The surface this nanobody covered, on a PqqD family protein from Tolumonas, ran from a short strand across a turn and onto a face built from helices. The binder reached it mainly with two loops, CDR1 and CDR3. All the structures here were predicted, and every change in binding was a computer model's judgement of them, with nothing measured.

The target sequence was: MFLVRNPDVPSTEMKGEHVVMDLVSGKYFSLQGTAGVIWQLLSSPHTEAELVTKLAQQYQLDEANCYHDTHPFLEQLLAKGLIVQRD

The nanobody started as: QVQLQESGGGLVQAGGSLRLSCAASGGTLFIQAMAWFRQAPGKAREFAAGISVVDGSTDYEDSVKGRFTISRDNAKNTMYLQMNSLKPEDTAVYYCAAQRNPFRDPDEPPGGPDYWGKGTQVTVSS

Folding the sequences together gives this model.
């Protein structure tokens, strides 16, 4: 199961910050720091396991702790329609 | 769950220096900012210095500007406070604080810190 940015969602990068538009509300959200790193990674398809492995390596964290933080964030992005699942 | 551990407090003479450290551990992936607050005897806890994890920008309470320097080692998830030219008025318990907000709504007011350390005592004698 691959995750990737929803191509219909506008976003822009500015000074290490990604600003994205929620298509339902028309509101903007800021993805800073690690949230921005995940957004940038999801410019191409990744499995959740691939994301967790890359983040754990980049931040020198064990994968269980990294998964614990990453999974709820990905669920929020999915719920807001900012990212989508592909087979 | 984030854990914050302060160190480096102690007793120092006026005009002296101390360096405080705050090591962050646990679920630190989405920490956006870290800060030092201080609480002098009989007073409310007050902001002293802060640093953005995102871009490294800093902010200082007016009474410490030019004397205190906040910094962070990203690889170690450790924040520092270099305190120079210490005065008796700087005597306080210093608390490390962290804010976790991976998903900021610009219409929502900024929240306060989400995690706090236990504090470290700094005592400046005259």
């Amino acid at each position: 199961m691959f995750l990737v940015r929803n191509p219909d969602v506008p976003s822009t990068e500015m000074k290490g910050e990604h600003v994205v538009m929620d298509l339902v509300s028309g509101k903007y959200f800021s993805l800073q720091g690690t949230a921005g790193v995940i957004w940038q990674l999801l410019s191409s398809p990744h499995t959740e396991a691939e994301l967790v492995t890359k983040l754990a390596q980049q931040y020198q964290l064990d994968e269980a702790n990294c998964y614990h933080d990453t999974h709820p964030f990905l669920e929020q992005l999915l719920a807001k329609g900012l990212i989508v699942q592909r087979d | 769950q984030v854990q914050l551990q302060e160190s480096g407090g102690g007793l120092v003479q006026a005009g002296g220096s101390l360096r405080l450290s705050c090591a962050a551990s646990g679920g630190t992936l989405f920490i956006q900012a870290m800060a030092w607050f201080r609480q002098a005897p009989g007073k409310a806890r007050e902001f002293a210095a802060g640093i953005s994890v995102v871009d490294g920008s800093t902010d200082y309470e007016d009474s410490v500007k030019g004397r205190f320097t906040i910094s962070r080692d990203n690889a170690k998830n450790t924040m520092y406070l270099q305190m120079n030219s210490l005065k008796p008025e700087d005597t306080a318990v210093y608390y490390c604080a962290a804010q976790r907000n991976p998903f900021r709504d610009p219409d929502e007011p900024p929240g306060g810190p989400d995690y706090w350390g236990k504090g470290t005592q700094v005592t400046v004698s005259s």

Residues are numbered sequentially along each chain, without an antibody scheme. Each variant was compared with the parent sequence, meaning the best design up to that point.

We began with three mutations in the binder: isoleucine in place of Leu29, serine in place of Gln32 and proline in place of Val54. Leu29 had rested against the target's Thr34, Tyr59, Leu61 and Asp69, Gln32 against the target's own Gln32, and Val54 had grazed Gly33. The variant ranked about level, so the parent stayed. Ile29 gave up Tyr59 but added a backbone hydrogen bond to Asp69, Ser32 made no lasting contact, and Pro54 still grazed Gly33. Small gains and losses may have cancelled.

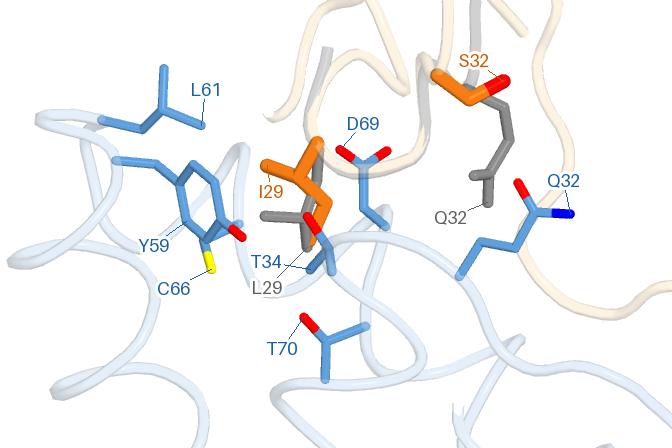
Ile29 and Ser32 near the target's Gln32, Thr34, Leu61 and Asp69, with old side chains gray, new ones orange and target residues blue. Throughout, dashed lines are the polar contacts of just the one model drawn; the text goes by what most predictions agree on, which may be fewer bonds.

Next came tyrosine in place of Phe30, a CDR1 residue lying among the target's Thr34, Ala35, Ile38, Asp69 and Phe73. This ranked worse, and the binder could no longer be placed with confidence. Tyrosine adds only a hydroxyl, which this largely nonpolar site may have had no room or partner for.

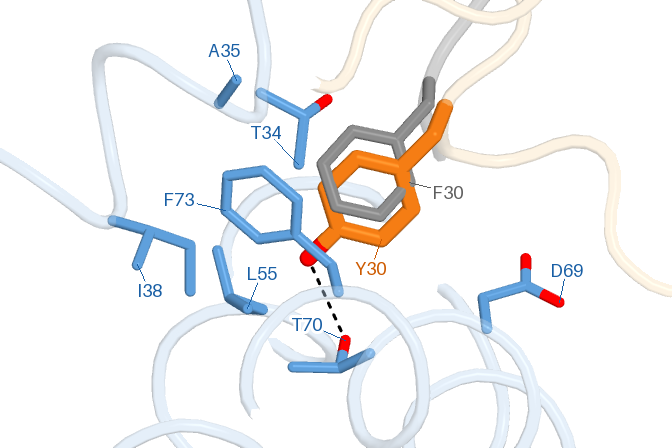
Tyrosine in place of Phe30, with the target's Thr34, Ile38, Asp69 and Phe73.

What about arginine in place of Phe30, at that same helical site? It was predicted to be harmful, again with no reliable pose. Although the target's Asp69 offered an opposite charge, a flexible, charged side chain was probably a poor substitute for a ring against Ile38 and Phe73.

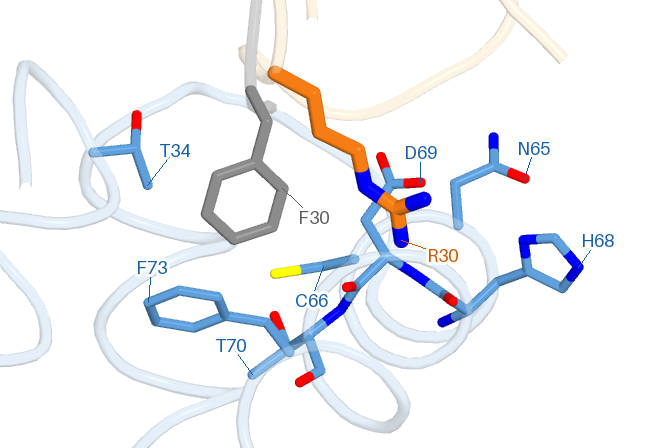
Arginine in place of Phe30, laid onto the earlier pose beside the target's Thr34, Asp69 and Phe73.

In CDR3, glutamate in place of Asp107 lengthened a side chain that had only brushed the target's Lys27. The change was predicted to be harmless, though no improvement, and was not kept. Glu107 found no steady partner, while the binder's Phe103 traded contact with Leu82 for Gln76. Position 107 seemed too peripheral to matter much.

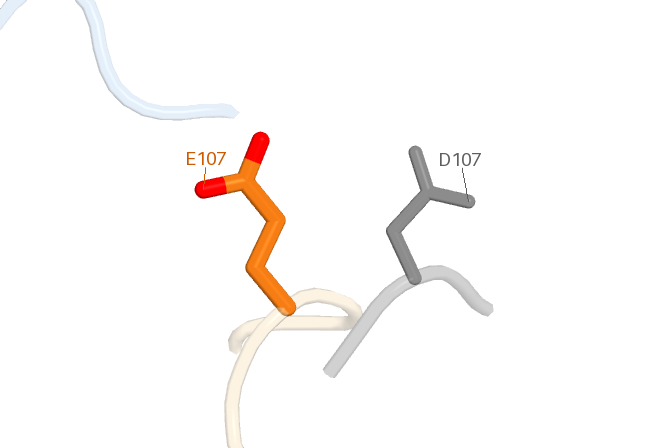
Glutamate in place of Asp107, with the old binder laid onto the new pose and no target residue close enough to draw.

The next variant combined asparagine in place of Gln32, isoleucine in place of Pro102 and valine in place of Pro106. The old residues had touched, respectively, the target's Gln32, its Phe73, and the strand residues Tyr28 and Phe29. It ranked better and became the parent sequence. Asn32 and Ile102 kept the old partners, and the binder's Phe103 picked up Gln76. Val106 lay along Tyr28, Phe29 and Ser30 and formed a backbone-to-backbone hydrogen bond with Tyr28. That was suggestive, since proline has no amide hydrogen to donate, but this variant could not apportion the credit.

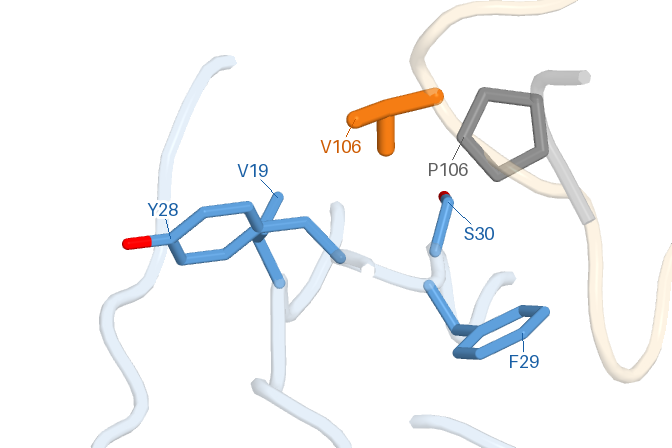
Valine in place of Pro106, with the target's Val19, Tyr28, Phe29 and Ser30.

Then we had proline in place of Ile102, a reversal at the position facing the target's Phe73. The design ranked better again, and the proline was carried forward with Asn32 and Val106. It too touched Phe73, so the contacts did not explain the gain; perhaps its ring helped set the shape of the loop. The earlier improvement had apparently come despite the isoleucine.

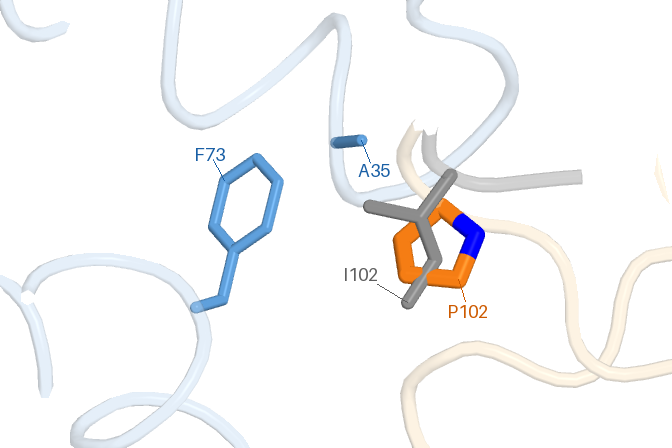
Proline in place of Ile102, with the target's Ala35 and Phe73.

Back in CDR1, isoleucine in place of Thr28 altered a residue in glancing contact with the target's Asp69. The ranking hardly moved, and threonine stayed. Ile28 did reach Leu61, but a nonpolar contact at the rim seemed to be worth little.

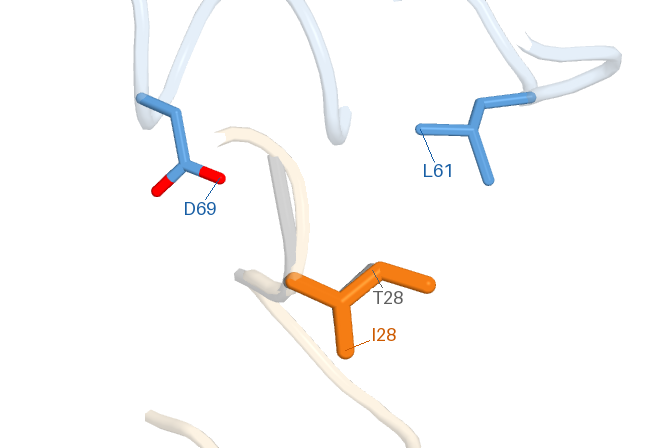
Isoleucine in place of Thr28, with the target's Leu61 and Asp69.

Its neighbour followed, with phenylalanine in place of Leu29. In this parent the leucine leaned on the target's Thr34, Tyr59 and Asp69, and its backbone hydrogen-bonded to Thr34 and Asp69. The mutation was predicted to be harmful. Yet the ring kept those interactions and added Leu55, Leu61 and Thr70. Touching more did not mean fitting better, and one possible reason is that the rigid ring crowded the site.

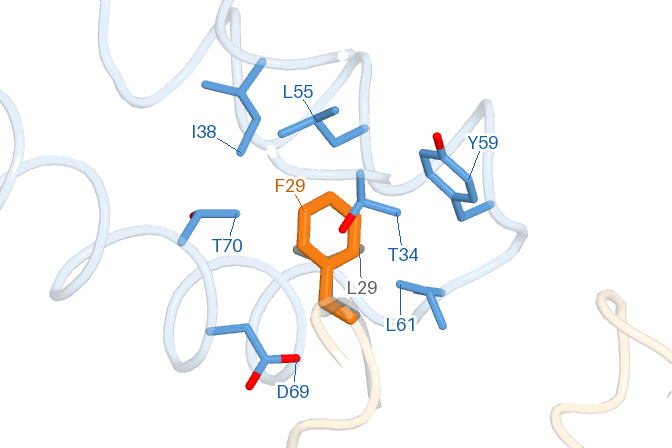
Phenylalanine in place of Leu29, with the target's Thr34, Leu55, Tyr59, Leu61 and Asp69.

Isoleucine in place of Leu29, now on its own, changed the branching against those same target residues. It ranked much the same as the parent, which stood. Ile29 held on to Thr34 and still touched Asp69, but lost Tyr59 and the hydrogen bond to Asp69. An aliphatic side chain of about this size appeared to be enough.

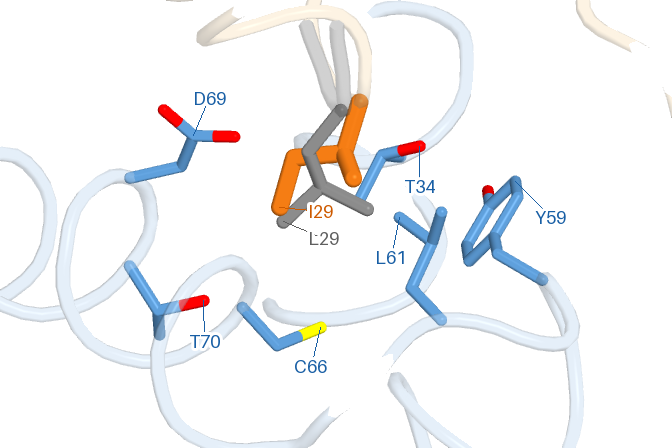
Isoleucine in place of Leu29, with the target's Thr34, Tyr59, Leu61 and Asp69.

Another variant carried proline in place of Gly27, methionine in place of Phe30 and lysine in place of Pro102. Gly27 had skimmed the target's Asp69, while Phe30 occupied the helical site and shared Phe73 with Pro102. This one ranked far worse and yielded no trustworthy pose. Losing the ring at 30 was a plausible cause, but either proline change could also have reshaped a loop.

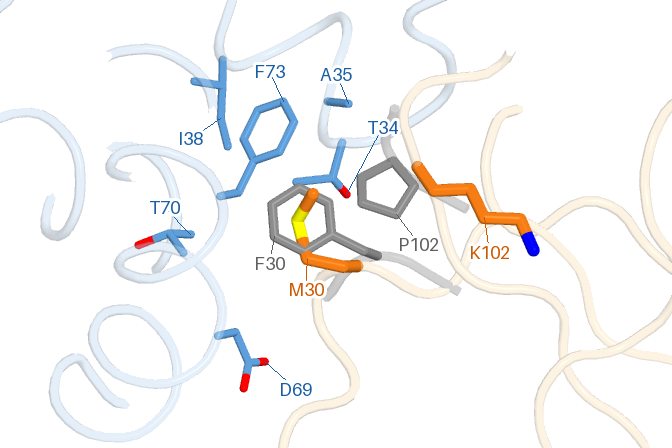
Methionine in place of Phe30 and lysine in place of Pro102, with the target's Thr34, Ile38, Asp69 and Phe73.

With alanine in place of Arg104, we came to a CDR3 residue that lay against the target's Ser30 and paired with it backbone to backbone. The prediction was that this would be harmful. The hydrogen bond survived but the packing on Ser30 went, suggesting that the long side chain contributed something of its own.

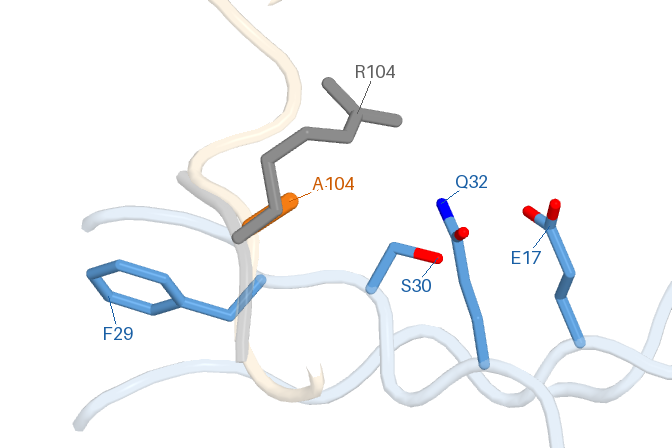
Alanine in place of Arg104, with the target's Glu17, Phe29, Ser30 and Gln32.

One position earlier, glycine in place of Phe103 removed a ring that had contacted the target's Phe29, Leu31, Phe73, Gln76, Leu77, Lys80 and Leu82. This was predicted to be helpful, and it became the new parent. Gly103 merely brushed Phe29, Ser30, Leu31 and Ala35. The binder's Asp105 lost a salt bridge to Lys27, and both it and Val106 left Phe29. Over in CDR1, however, Leu29 gained the target's Leu55 and Cys66. My reading is that shedding the ring, or gaining glycine's flexibility, let the binder settle more closely onto the helices.

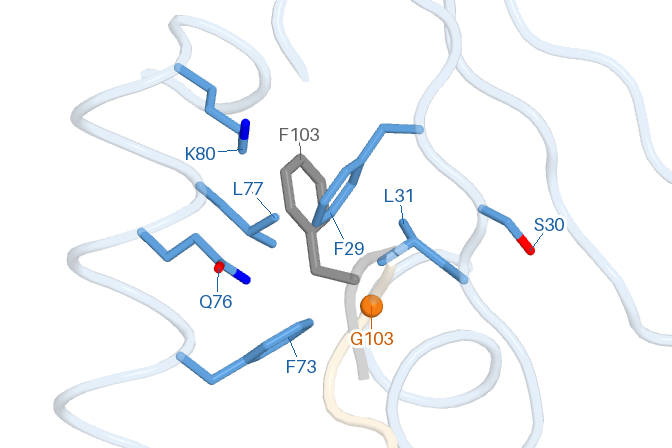
Glycine in place of Phe103, with the target's Phe29, Leu31, Phe73, Leu77 and Lys80.

On that background came leucine in place of Asn32, glutamate in place of Asn101 and glutamine in place of Arg104. Both asparagines had sat lightly by the turn around the target's Gln32, and Arg104 had paired with Ser30. The combination ranked far worse. Leu32 met Gln32, and Glu101 bonded to that residue's backbone and pressed on Leu31 and Ala35. The binder's Gly27 also gained a backbone bond to Asp69. But Gln104 lost the Ser30 pairing, Leu29 lost Leu55 and Leu61, and Val54 left Gly33. Added bulk at the turn may have displaced both loops, though no single mutation could be blamed.

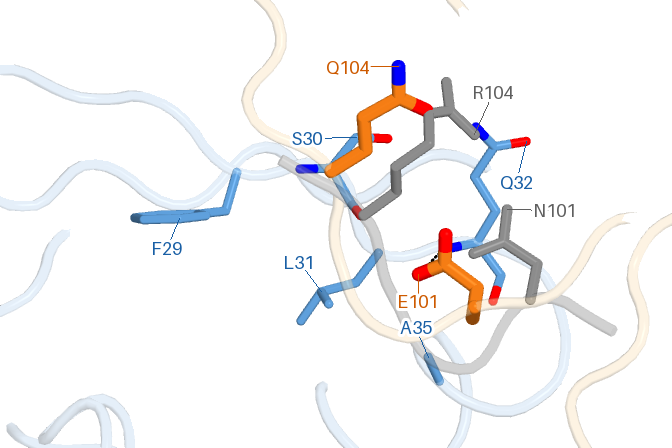
Glutamate in place of Asn101 and glutamine in place of Arg104, with the target's Ser30, Leu31, Gln32 and Ala35.

We then had glutamine in place of Asn32, phenylalanine in place of Gly103 and glutamine in place of Arg104, spanning the light contacts at the turn and strand and the bond to the target's Ser30. Together they were predicted to be very harmful. The binder's Gln32 bonded to the backbone of the target's Gln32, Gln104 kept the Ser30 pairing, and Phe103 recovered its old partners, as did Asp105 and Val106. Meanwhile Leu29 lost Leu55, Leu61 and Cys66. That fitted the idea of the ring competing with CDR1 packing, although the glutamines may have shared the cost.

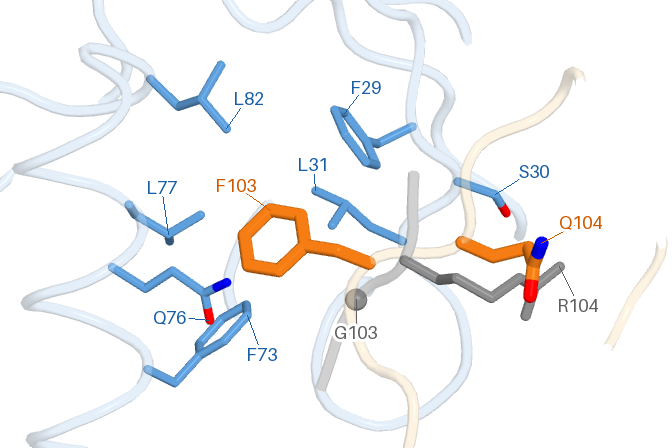
Phenylalanine in place of Gly103 and glutamine in place of Arg104, with the target's Phe29, Ser30, Leu31 and Phe73.

Lysine in place of Asn101 changed just one residue, which had lightly touched the target's Gln32 and Ala35. It ranked far below the parent, even though Lys101 made a hydrogen bond to Gln32. The contacts offered no clear explanation; a long, charged side chain may have been awkward so close to the turn.

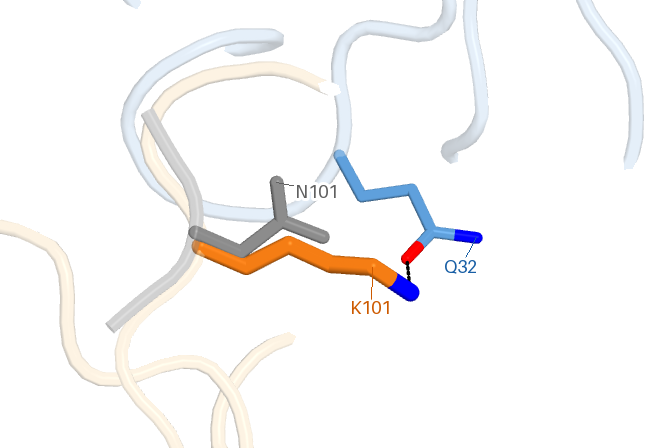
Lysine in place of Asn101, with the target's Gln32.

Tyrosine in place of Phe30 came up again in the current parent, where the ring still lay among the target's Thr34, Ala35, Ile38, Asp69 and Phe73. It ranked far worse, with no dependable pose. The site's apparent dislike of the hydroxyl had outlasted the changes in CDR3.

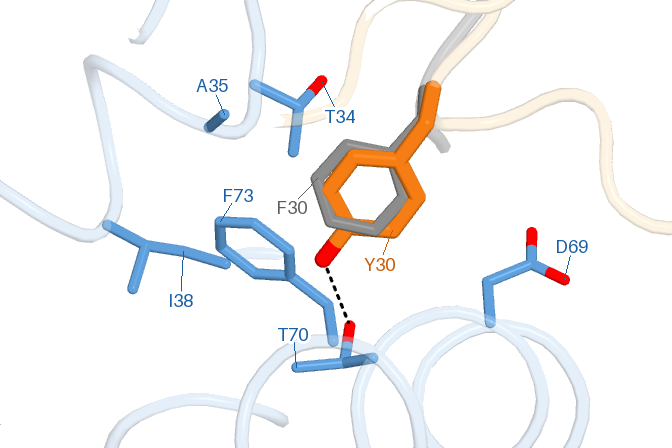
Tyrosine in place of Phe30, with the target's Ala35, Ile38, Asp69 and Phe73.

A further variant had tryptophan in place of Gly27, lysine in place of Pro102 and isoleucine in place of Val106. Gly27 had grazed the target's Asn65 and Asp69, Pro102 had made a backbone hydrogen bond to Gln76, and Val106 had paired with Tyr28. The set was predicted to be strongly harmful. Trp27 reached His68, Lys102 touched Phe73 but lacked the Gln76 bond, and Ile106 kept the pairing while exchanging Ser30 for Val19. The Asp105 salt bridge to Lys27 returned as well. Losing the proline was a reasonable suspect, but was not isolated here.

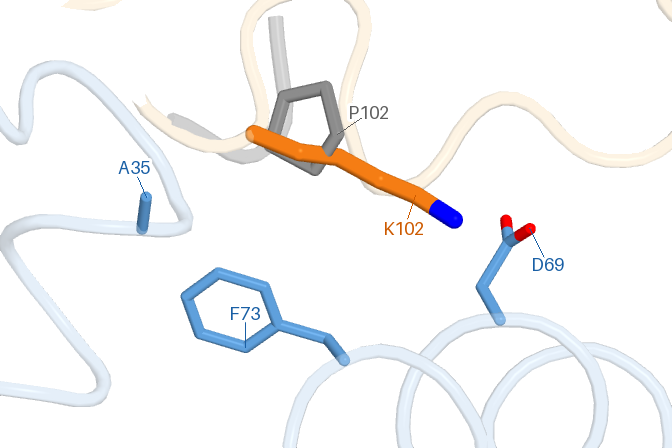
Lysine in place of Pro102, with the target's Ala35, Asp69 and Phe73.

Proline in place of Val106 restored the starting residue where valine had bonded to the target's Tyr28 and packed against it and Ser30. The variant ranked far worse. Pro106 touched Tyr28 and Phe29, but the backbone hydrogen bond disappeared, and the binder's Leu29 lost Leu55 and Cys66. This single change showed that valine mattered to the prediction, most likely because its free amide let CDR3 pair with the strand.

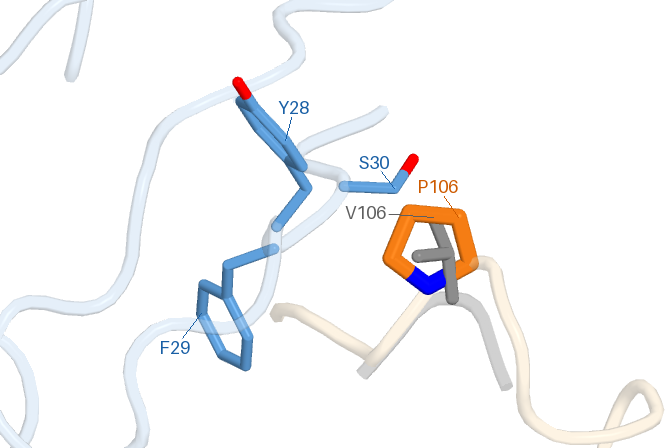
Proline in place of Val106, with the target's Tyr28, Phe29 and Ser30.

The best design overall therefore carried asparagine in place of Gln32, glycine in place of Phe103 and valine in place of Pro106. It ranked far better than the start, with a predicted interface of moderate confidence.

Its sequence was: QVQLQESGGGLVQAGGSLRLSCAASGGTLFINAMAWFRQAPGKAREFAAGISVVDGSTDYEDSVKGRFTISRDNAKNTMYLQMNSLKPEDTAVYYCAAQRNPGRDVDEPPGGPDYWGKGTQVTVSS

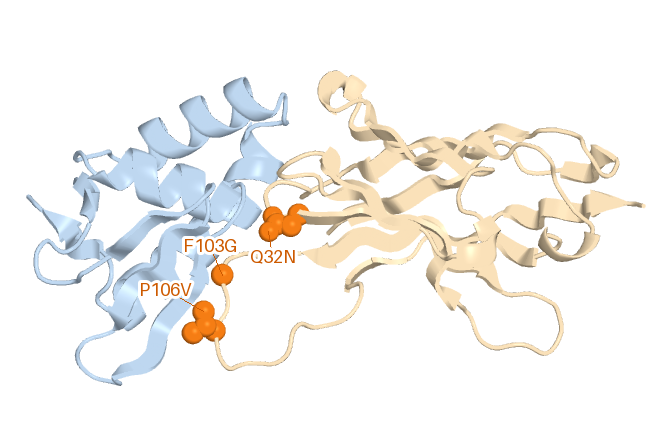
The whole final complex, with the target pale blue, the binder pale orange and the side chains that differ from the start as orange spheres.

So what did the predictions favor against this target? On the helical face, they favored phenylalanine at binder position 30, against the target's Ala35, Ile38 and Phe73, and a medium aliphatic residue at 29, near Thr34, Leu55, Tyr59 and Leu61. Along the strand, they favored backbone pairing, from Arg104 to Ser30 and from Val106 to Tyr28, with the binder's Asp105 forming a salt bridge to Lys80 in the final model. Leading into that stretch, they preferred asparagine at 101, proline at 102 and glycine at 103. Asn32 was retained, but never tested alone.

The things to avoid were tyrosine or arginine at 30, phenylalanine at 29 or 103, lysine at 101, alanine at 104 and proline at 106. Extra contacts alone were a poor guide: the predictions favored a binder whose CDR3 could pair with the strand while CDR1 stayed seated on the helices.